# Editing a nanobody against ArdA

The target is ArdA, an antirestriction protein from Bacillota, and the sequence used here may cover just one domain.

Target sequence: MVDDMRVYIANLGKYNEGELVGDWFSFPIDEEDVAERIGLNSYYEEYAVHETDNFPIEIGEYISIEELNEMYDMICELPDYITDALDEFVSYYGSLEEVYEYKDEIY

The site combines a helical patch around ArdA's Tyr15, strands bearing Tyr8, Trp24 and His50, and loops bearing Leu20 and Glu61. It is rich in acidic residues, including Asp23, Glu51 and Asp53.

Starting nanobody: EVQLAESGGGLVEPGGSLRLSCAASGRISSYHLMGWGRQAPGKQRELVATINSGGIGNYVDSVKGRFTISRDNAKNTVYLQMNSLKPEDTAVYYCNAIDPRDGSDYDESWGQGTQVTVSS

Predicted starting complex, target first:
Amino acid sequence: MVDDMRVYIANLGKYNEGELVGDWFSFPIDEEDVAERIGLNSYYEEYAVHETDNFPIEIGEYISIEELNEMYDMICELPDYITDALDEFVSYYGSLEEVYEYKDEIY
Amino acid sequence: EVQLAESGGGLVEPGGSLRLSCAASGRISSYHLMGWGRQAPGKQRELVATINSGGIGNYVDSVKGRFTISRDNAKNTVYLQMNSLKPEDTAVYYCNAIDPRDGSDYDESWGQGTQVTVSS
């Protein structure tokens, strides 16, 4: 379920230079681990999500690791009947934050 | 183990356009990323563009705004539309299927390539 969520994070500077450098990360994502594994530093600061796996809703390519972990935390507090159809609930309520806010009142 | 066959290369004048196609023998929907790379004479192969399973394309800086990658999973085909071609784009172009796995490395399959030559 949430244990199977992964995102593929690419080093953008390397990508723009013609080299695919990136890896899959499971949640919660450790920012230092990302920097170590895909070579982020003061010269190569930027990254992007180029693919997802088992992620229950669409996410932006340039979402931050902090935002990803916040989404993970919200999803972990949702009951299975919501997470099994999370994209539908997000579409209905407008955002993951709204779904999370109303989770105890959803019919 | 997917077999990839590139086509659509040729000789074109600077500023011209070409559309490359990559036919796959296996289901490209089984791969998270499909892409194009190129290798110019005397250079290492470099990435050009990738497209994810949701159809979102990404491009290296040297081709942004000029090249467009697309995929048609039903036809098992990946395309690269190349506009505003420059002599620096001269290379053998390779389609690849990318399955990013464990670690910083990834599995990939490459085709045999199609020659693109941009010259007056």
């Amino acid at each position: 379920m949430v244990d199977d969520m992964r995102v593929y994070i690419a080093n953008l500077g390397k990508y723009n230079e013609g080299e695919l450098v990136g890896d899959w990360f499971s949640f919660p994502i450790d920012e230092e681990d990302v920097a170590e594994r895909i070579g982020l530093n003061s010269y190569y600061e930027e990254y992007a999500v180029h693919e997802t796996d088992n992620f229950p809703i669409e996410i932006g390519e340039y979402i931050s690791i902090e935002e990803l972990n916040e989404m993970y935390d919200m999803i972990c507090e949702l009951p299975d009947y919501i997470t099994d159809a999370l994209d539908e609930f997000v579409s209905y309520y407008g955002s993951l934050e709204e779904v999370y806010e109303y989770k105890d009142e959803i019919y | 183990e997917v077999q990839l066959a590139e086509s659509g290369g040729g000789l074109v004048e600077p500023g011209g356009s070409l559309r490359l196609s990559c036919a796959a023998s296996g289901r490209i929907s089984s791969y998270h990323l499909m892409g194009w790379g190129r290798q110019a004479p005397g250079k290492q192969r470099e990435l050009v563009a990738t497209i994810n399973s949701g159809g979102i394309g990404n491009y290296v800086d040297s081709v942004k705004g000029r090249f467009t990658i697309s995929r048609d999973n039903a036809k098992n085909t990946v395309y690269l539309q190349m506009n505003s071609l420059k002599p620096e784009d001269t290379a053998v172009y390779y389609c690849n299927a990318i399955d990013p796995r464990d670690g910083s490395d990834y599995d990939e399959s490459w085709g045999q390539g199609t020659q693109v030559t941009v010259s007056s």

Numbering runs sequentially along each chain, without an antibody scheme. All structures and outcomes come from a prediction model and may not match real binding. Each mutant is compared with the parent sequence, the best design up to that point.

## 1. Tyr106Gln

The binder's Tyr106, in CDR3, rests against ArdA's Leu20. Of the parent sequence and the Tyr106Gln mutant, the mutant is predicted to bind far better, and it becomes the parent.

Gln106 has no lasting contact. Elsewhere, the binder's Leu33 meets ArdA's Tyr8 and its Asp99 hydrogen-bonds to ArdA's Trp24, while its Pro100 and Ser104 lose contacts. Removing the bulky ring may let CDR3 settle differently.

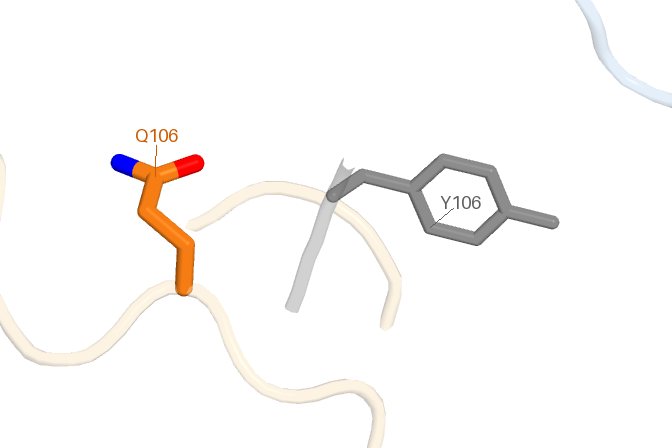
Tyr106Gln, with the old binder overlaid on the new pose: old side chain gray, new orange, and target residues blue when near enough to draw, as none is here. Each close-up shows one of several predicted models, with close polar atoms joined by dashes; the text goes by what most predictions agree on, which may be fewer bonds.

## 2. Leu33Val

Leu33, in the binder's CDR1, packs against ArdA's Tyr8. If the binder acquires Leu33Val, the complex is expected to be much less stable.

No reliable binding arrangement emerges. The shorter, β-branched valine may fill this space poorly.

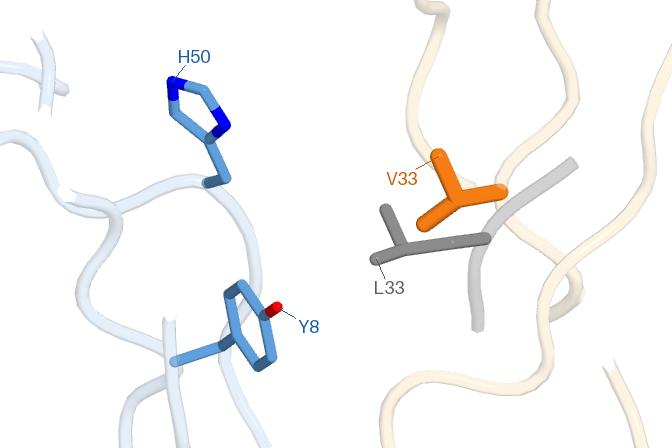
Leu33Val beside ArdA's Tyr8 and His50.

## 3. Ser53Arg + Tyr59Leu + Ile98Asp

In CDR2, Ser53 hydrogen-bonds to ArdA's Glu51, and Tyr59 grazes ArdA's Tyr15 and Asn16. CDR3's Ile98 lies against ArdA's Leu20. Compared with the parent, this mutant shows a large loss of predicted affinity.

Its placement is uncertain. A carboxylate beside ArdA's hydrophobic Leu20 is a plausible cost, but the edits cannot be separated.

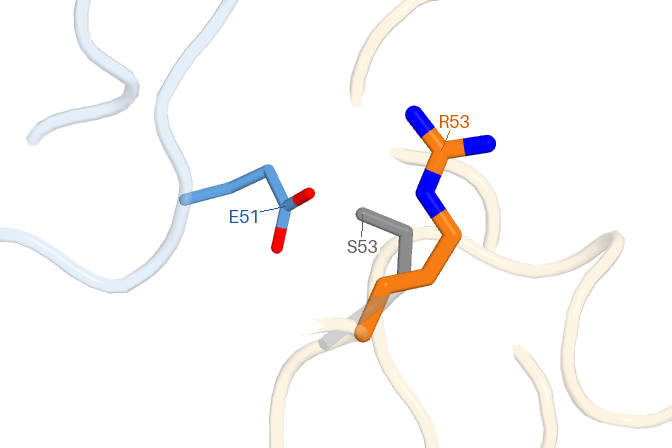
Ser53Arg beside ArdA's Glu51.

## 4. His32Ile

CDR1's His32 packs against ArdA's Trp24, Glu51 and Asp53, and hydrogen-bonds to that glutamate. Between the parent and the His32Ile mutant, the predicted better binder is the parent, by far.

The binder shifts, Ile32 only brushes ArdA's Glu51, and Pro100 replaces Asp99 as CDR3's contact with ArdA's Trp24. A flat, polar ring probably suits this aromatic and acidic patch better than a branched hydrocarbon.

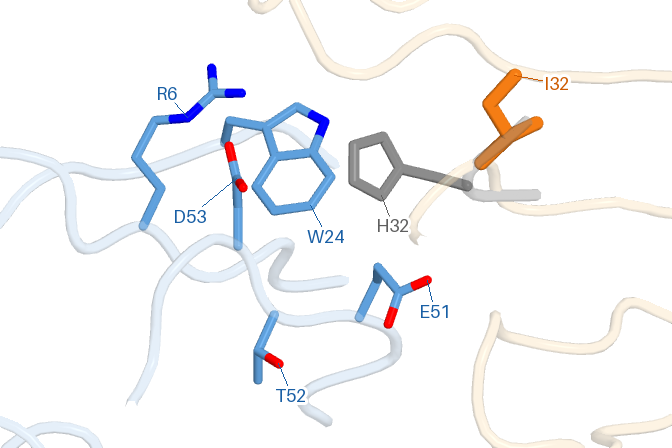
His32Ile near ArdA's Trp24, Glu51 and Asp53.

## 5. His32Asn + Ile56Arg + Ser104Gly

The binder's His32 sits against ArdA's Trp24, Glu51 and Asp53. Ile56 in CDR2 skims ArdA's Glu61, and Ser104 in CDR3 has no stable partner. With these edits, the modelled complex is much less stable.

Arg56 gains a salt bridge to ArdA's Glu61 and hydrogen bonds to the target backbone, while Gly104 grazes ArdA's Asp23. However, Asn32 lacks histidine's hydrogen bond and its contact with ArdA's Asp53, and framework hydrogen bonds to ArdA's Asn16 disappear. These losses may outweigh the gains.

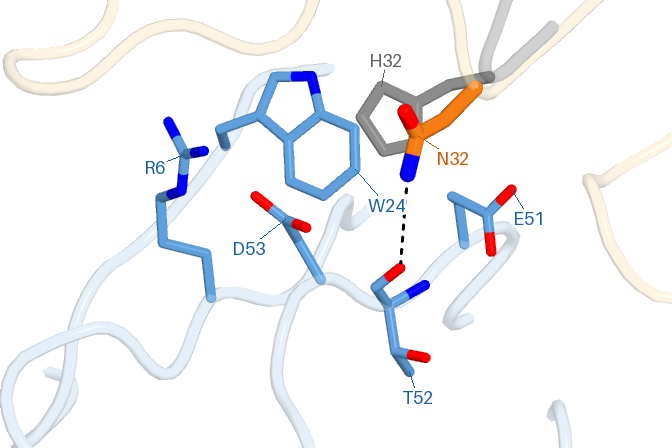
His32Asn near ArdA's Trp24, Glu51 and Asp53.

## 6. His32Lys + Ile56Asn + Asn58His

Alongside His32 on ArdA's Trp24 patch and Ile56 near ArdA's Glu61, this mutant changes CDR2's Asn58, which packs on ArdA's Tyr15 and His50 and hydrogen-bonds to its Tyr15 and Glu61. Relative to the parent, predicted affinity falls.

Lys32 keeps the packing and forms a salt bridge with ArdA's Asp53. Asn56 loses touch, and His58 trades the hydrogen bond to ArdA's Glu61 for packing. Matching the target's charge is apparently insufficient in this combination.

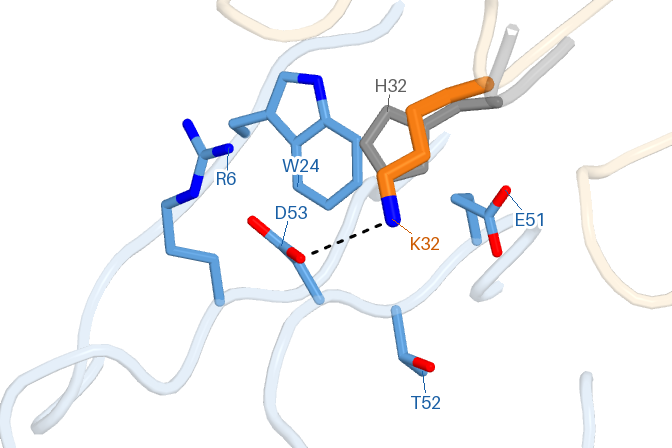
His32Lys near ArdA's Trp24, Glu51 and Asp53.

## 7. Pro100Leu

CDR3's Pro100 has no persistent target contact in the parent. Of the parent and the Pro100Leu mutant, the parent is expected to bind better.

Leu100 packs against ArdA's Tyr8, Trp24 and Glu51, with a backbone hydrogen bond to the tryptophan, and the binder's Asp102 pairs with ArdA's Arg6. Meanwhile, the binder's His32 and Leu33 lose contacts. CDR3 seems to gain at CDR1's expense.

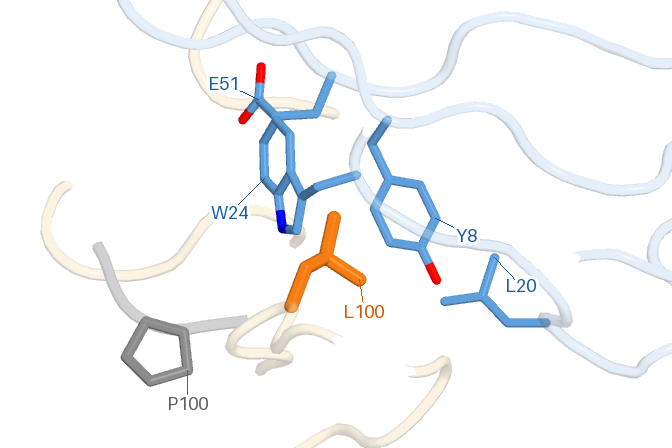
Pro100Leu near ArdA's Tyr8, Trp24 and Glu51, with the old binder overlaid on the new pose.

## 8. Asn52Leu + Ile56Ser + Ile98Met

CDR2's Asn52 hydrogen-bonds to the backbone of ArdA's His50 and packs on its Glu51. The binder's Ile56 skims ArdA's Glu61, and Ile98 meets ArdA's Leu20. Given these edits, the complex is predicted to be far less stable.

No dependable pose appears. Leucine cannot supply asparagine's side-chain hydrogen bond, which may contribute.

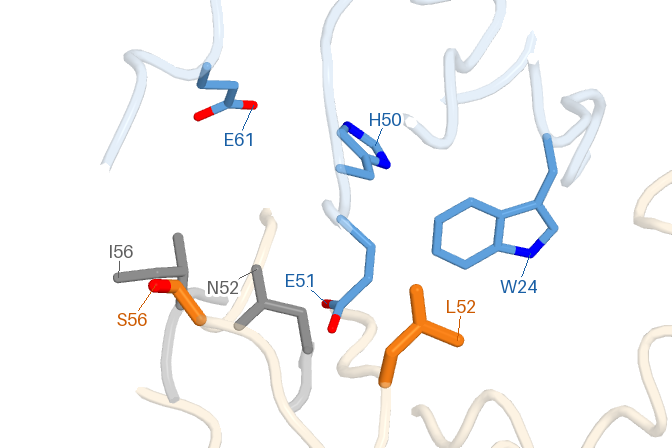
Asn52Leu and Ile56Ser near ArdA's His50, Glu51 and Glu61.

## 9. His32Gln

The binder's His32 spans ArdA's Trp24, Glu51 and Asp53. Against the parent, the His32Gln mutant shows a steep drop in computed affinity.

The binder cannot be placed with confidence. Glutamine can hydrogen-bond, so the result suggests that the ring's shape matters beyond its polarity.

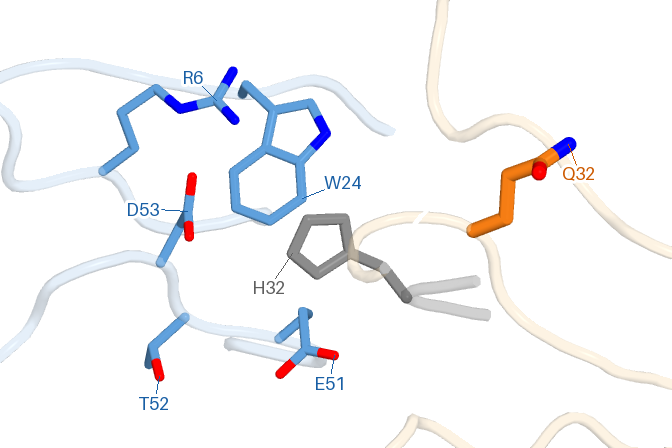
His32Gln overlaid on the parent's pose, near ArdA's Trp24, Glu51 and Asp53.

## 10. Ser53Glu + Asn58Val + Tyr59Val

The binder's Ser53 bonds to ArdA's Glu51, its Asn58 meets ArdA's Tyr15, His50 and Glu61, and its Tyr59 grazes ArdA's helical patch. Of the two sequences, the parent is predicted to bind much better.

The mutant has no convincing pose. The new glutamate could repel ArdA's Glu51, though either valine may also hurt.

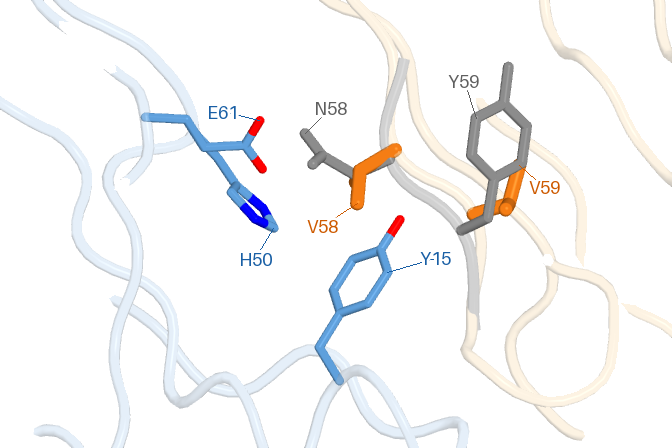
Asn58Val and Tyr59Val overlaid on the parent's pose, near ArdA's Tyr15, His50 and Glu61.

## 11. Thr50Arg + Ser53Gly + Tyr59Thr

CDR2's Thr50 packs against ArdA's Tyr15 and hydrogen-bonds to it through both backbone and side chain. The binder's Ser53 holds ArdA's Glu51, and Tyr59 lies at the edge of the interface. With all three replaced, the complex is expected to be far less stable.

Placement is again unreliable. Arginine may crowd ArdA's Tyr15, and glycine lacks serine's hydroxyl.

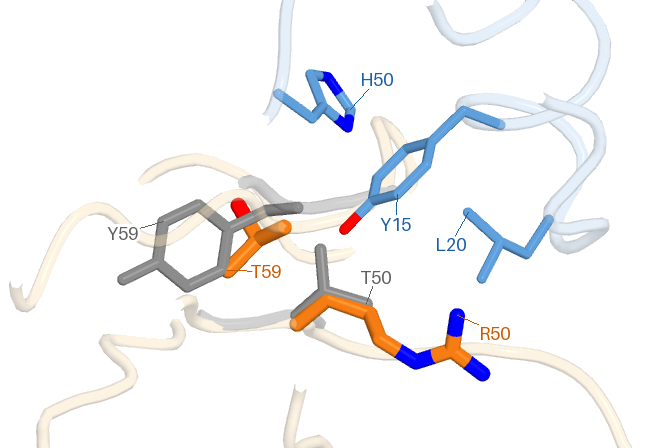
Thr50Arg and Tyr59Thr overlaid on the parent's pose, near ArdA's Tyr15, Leu20 and His50.

## 12. Ile56Arg + Asn58Phe + Pro100Leu

The binder's Ile56 grazes ArdA's Glu61, Asn58 meets ArdA's Tyr15, His50 and Glu61, and Pro100 has no steady partner. Compared with the parent, this mutant gains predicted affinity, and it becomes the parent.

Phe58 packs on all three of asparagine's partners, while Arg56 only brushes ArdA's Glu58 and Ile59. Leu100 repeats its earlier contacts, with the same CDR1 losses. The framework's Asp61 and Lys64 gain hydrogen bonds to ArdA's Asn16 and Tyr62, respectively. Since Pro100Leu alone was unfavorable, the gain seems to need one or both CDR2 edits, perhaps through aromatic packing.

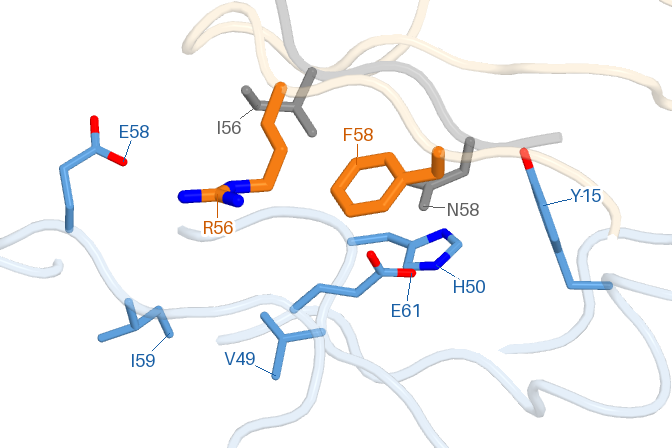
Asn58Phe and Ile56Arg near ArdA's Tyr15, His50, Glu58 and Glu61.

## 13. Phe58His + Ile98Asn + Leu100Ile

The binder's Phe58 lies on ArdA's Tyr15, His50 and Glu61, Ile98 on ArdA's Leu20, and Leu100 on ArdA's Tyr8, Trp24 and Glu51. Between parent and mutant, the prediction strongly favors the parent.

His58 keeps the same partners, but Asn98 scarcely reaches ArdA's Leu20 and Ile100 loses ArdA's Glu51. The binder's Tyr31 replaces His32 against ArdA's Trp24, and the salt bridge to ArdA's Arg6 breaks. Poorer hydrophobic packing is a possible cause.

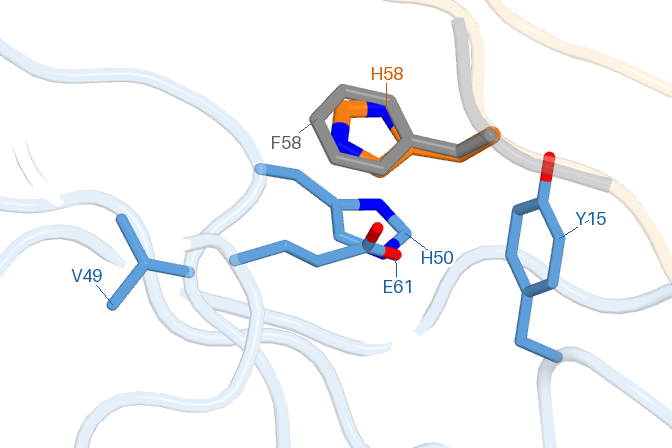
Phe58His near ArdA's Tyr15, His50 and Glu61.

## 14. Gly54Ser + Arg101Tyr + Gln106Asn

CDR2's Gly54 has no steady contact, and CDR3's Arg101 grazes ArdA's Asp23 and Trp24. In the current parent, Gln106 packs on ArdA's Leu20 and hydrogen-bonds to its backbone. With these edits, the modelled complex is about as stable as before, so the parent stays.

Ser54 and Tyr101 make only glancing contacts, while Asn106 hydrogen-bonds to ArdA's Tyr8 instead. One polar contact may compensate for the other.

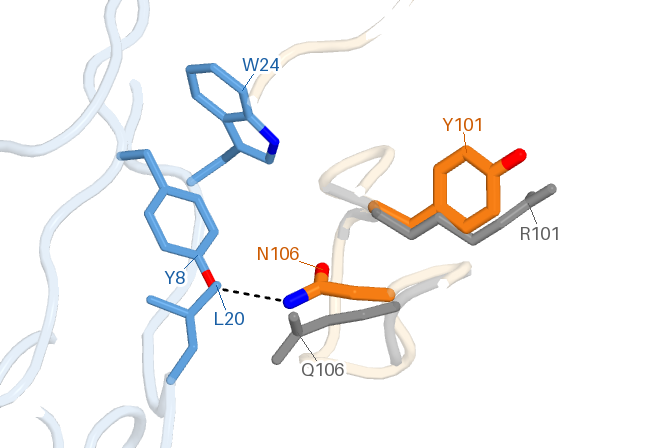
Gln106Asn and Arg101Tyr near ArdA's Tyr8, Leu20 and Trp24.

## 15. Tyr59Trp + Leu100Tyr + Asp102Arg

The binder's Tyr59 grazes ArdA's helical patch, and Leu100 packs on ArdA's Tyr8, Trp24 and Glu51. CDR3's Asp102 forms a salt bridge with ArdA's Arg6, although ArdA's like-charged Asp23 is close. Relative to the parent, predicted affinity drops sharply.

Trp59 and Tyr100 keep their predecessors' partners, but Arg102 finds none, and the binder's Tyr31 again replaces His32 on ArdA's Trp24. Charge reversal beside ArdA's Arg6 and crowding by the larger tyrosine are both plausible costs.

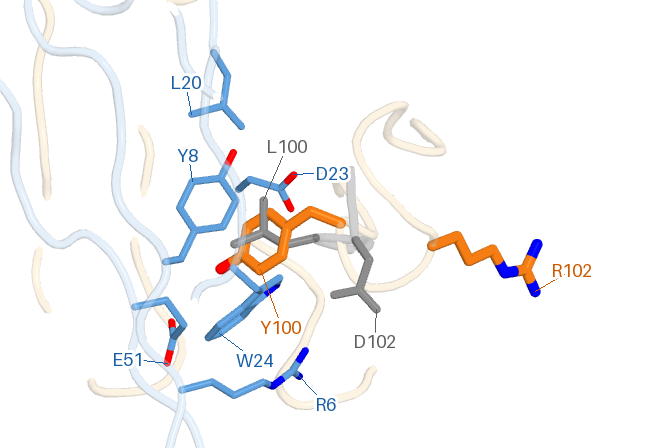
Leu100Tyr and Asp102Arg near ArdA's Arg6, Tyr8, Asp23 and Trp24.

## 16. Ser53Thr

The binder's Ser53 hydrogen-bonds to ArdA's Glu51 through backbone and side chain. Neither the parent nor the Ser53Thr mutant is predicted to bind appreciably better, and the parent is retained.

Thr53 preserves both bonds and adds packing on the glutamate. Its extra methyl group appears to matter little.

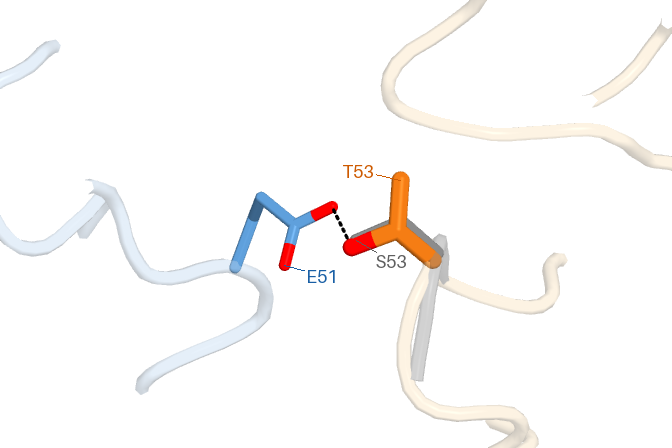
Ser53Thr beside ArdA's Glu51.

## 17. Ser53Arg + Ser104Gly + Asp105Glu

The binder's Ser53 bonds to ArdA's Glu51. In CDR3, Ser104 brushes ArdA's Gly22 and Asp105 has no lasting contact. If the binder takes these edits, the complex is expected to be more stable, and this mutant becomes the parent.

Arg53 keeps the backbone bond, forms salt bridges with ArdA's Glu51 and Asp53, and hydrogen-bonds to the backbone of ArdA's Thr52. Gly104's backbone bonds to ArdA's Asp23, while Glu105 stays unengaged. The binder's Asp102 no longer sits close to that aspartate. Better charge pairing probably helps, though no edit is isolated. Mutant 3 also carried Ser53Arg, so its loss may reflect the accompanying edits or the different parent.

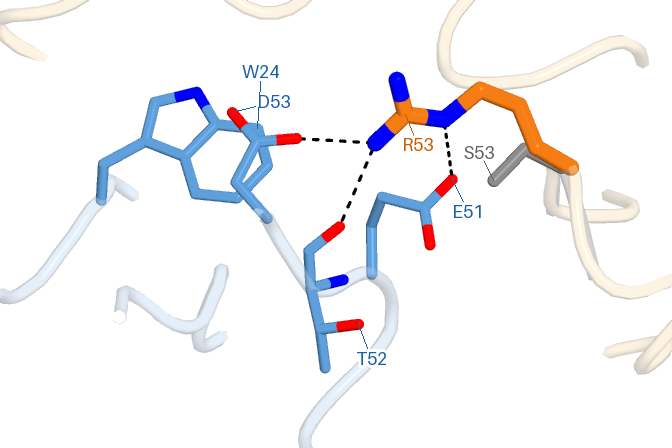
Ser53Arg near ArdA's Glu51, Thr52 and Asp53.

## 18. Asn52Arg + Tyr59Ala + Ile98Val

The binder's Asn52 bonds to the backbone of ArdA's His50, Tyr59 grazes ArdA's Tyr15 and Asn16, and Ile98 packs on ArdA's Leu20. Compared with the parent, this mutant shows a large loss of computed affinity.

Arg52 bonds to the backbone of ArdA's Ile59 instead, Ala59 remains marginal, and Val98 falls short of ArdA's Leu20. The binder's Arg56 and Phe58 gain contacts, but these apparently cannot offset the lost ones.

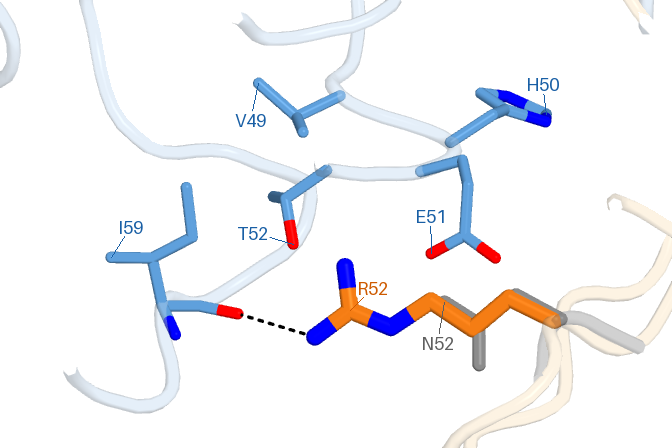
Asn52Arg near ArdA's His50, Glu51 and Ile59.

## The resulting design

The best design is mutant 17, carrying Ser53Arg + Ile56Arg + Asn58Phe + Pro100Leu + Ser104Gly + Asp105Glu + Tyr106Gln. It is predicted to bind far better than the starting nanobody, with a confidently modelled interface.

Final sequence: EVQLAESGGGLVEPGGSLRLSCAASGRISSYHLMGWGRQAPGKQRELVATINRGGRGFYVDSVKGRFTISRDNAKNTVYLQMNSLKPEDTAVYYCNAIDLRDGGEQDESWGQGTQVTVSS

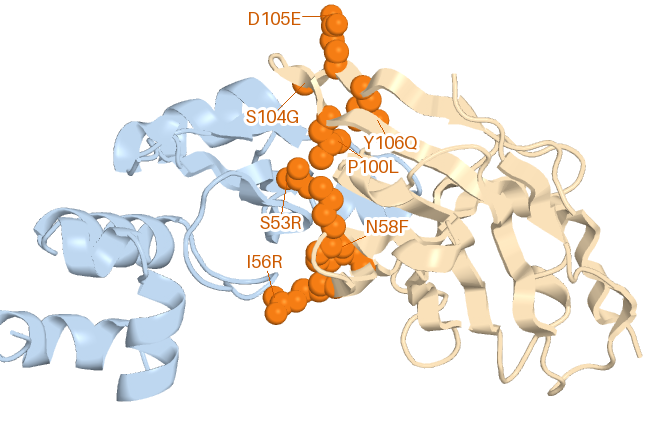
The final complex, with ArdA pale blue, the binder pale orange and the changed side chains as orange spheres.

## What ArdA wants from a binder

The predictions favor hydrophobic packing flanked by matched charges. On the binder, that means Phe58 against ArdA's Tyr15 and His50, Ile98 against its Leu20, and Leu100 against its Tyr8 and Trp24. Arg53 faces ArdA's Glu51 and Asp53, Arg56 reaches its Glu58, and Asp102 answers its Arg6. Most of these preferences come from combined edits, and Leu100 is favored only in company.

Polar anchors complete the modelled interface. The binder's Thr50 bonds to ArdA's Tyr15, its Asn52 to the backbone of ArdA's His50, and its framework Leu47 and Asp61 to ArdA's Gly18 and Asn16. CDR3 glycines offer backbone bonds to ArdA's Asp23.

Single edits give the clearest guidance: the predictions favor keeping the binder's His32 and Leu33 and using glutamine rather than tyrosine at 106. With less certainty, they argue against an acid at binder position 53, a positive charge at 102, and replacing Thr50, Asn52, Tyr59 or Ile98.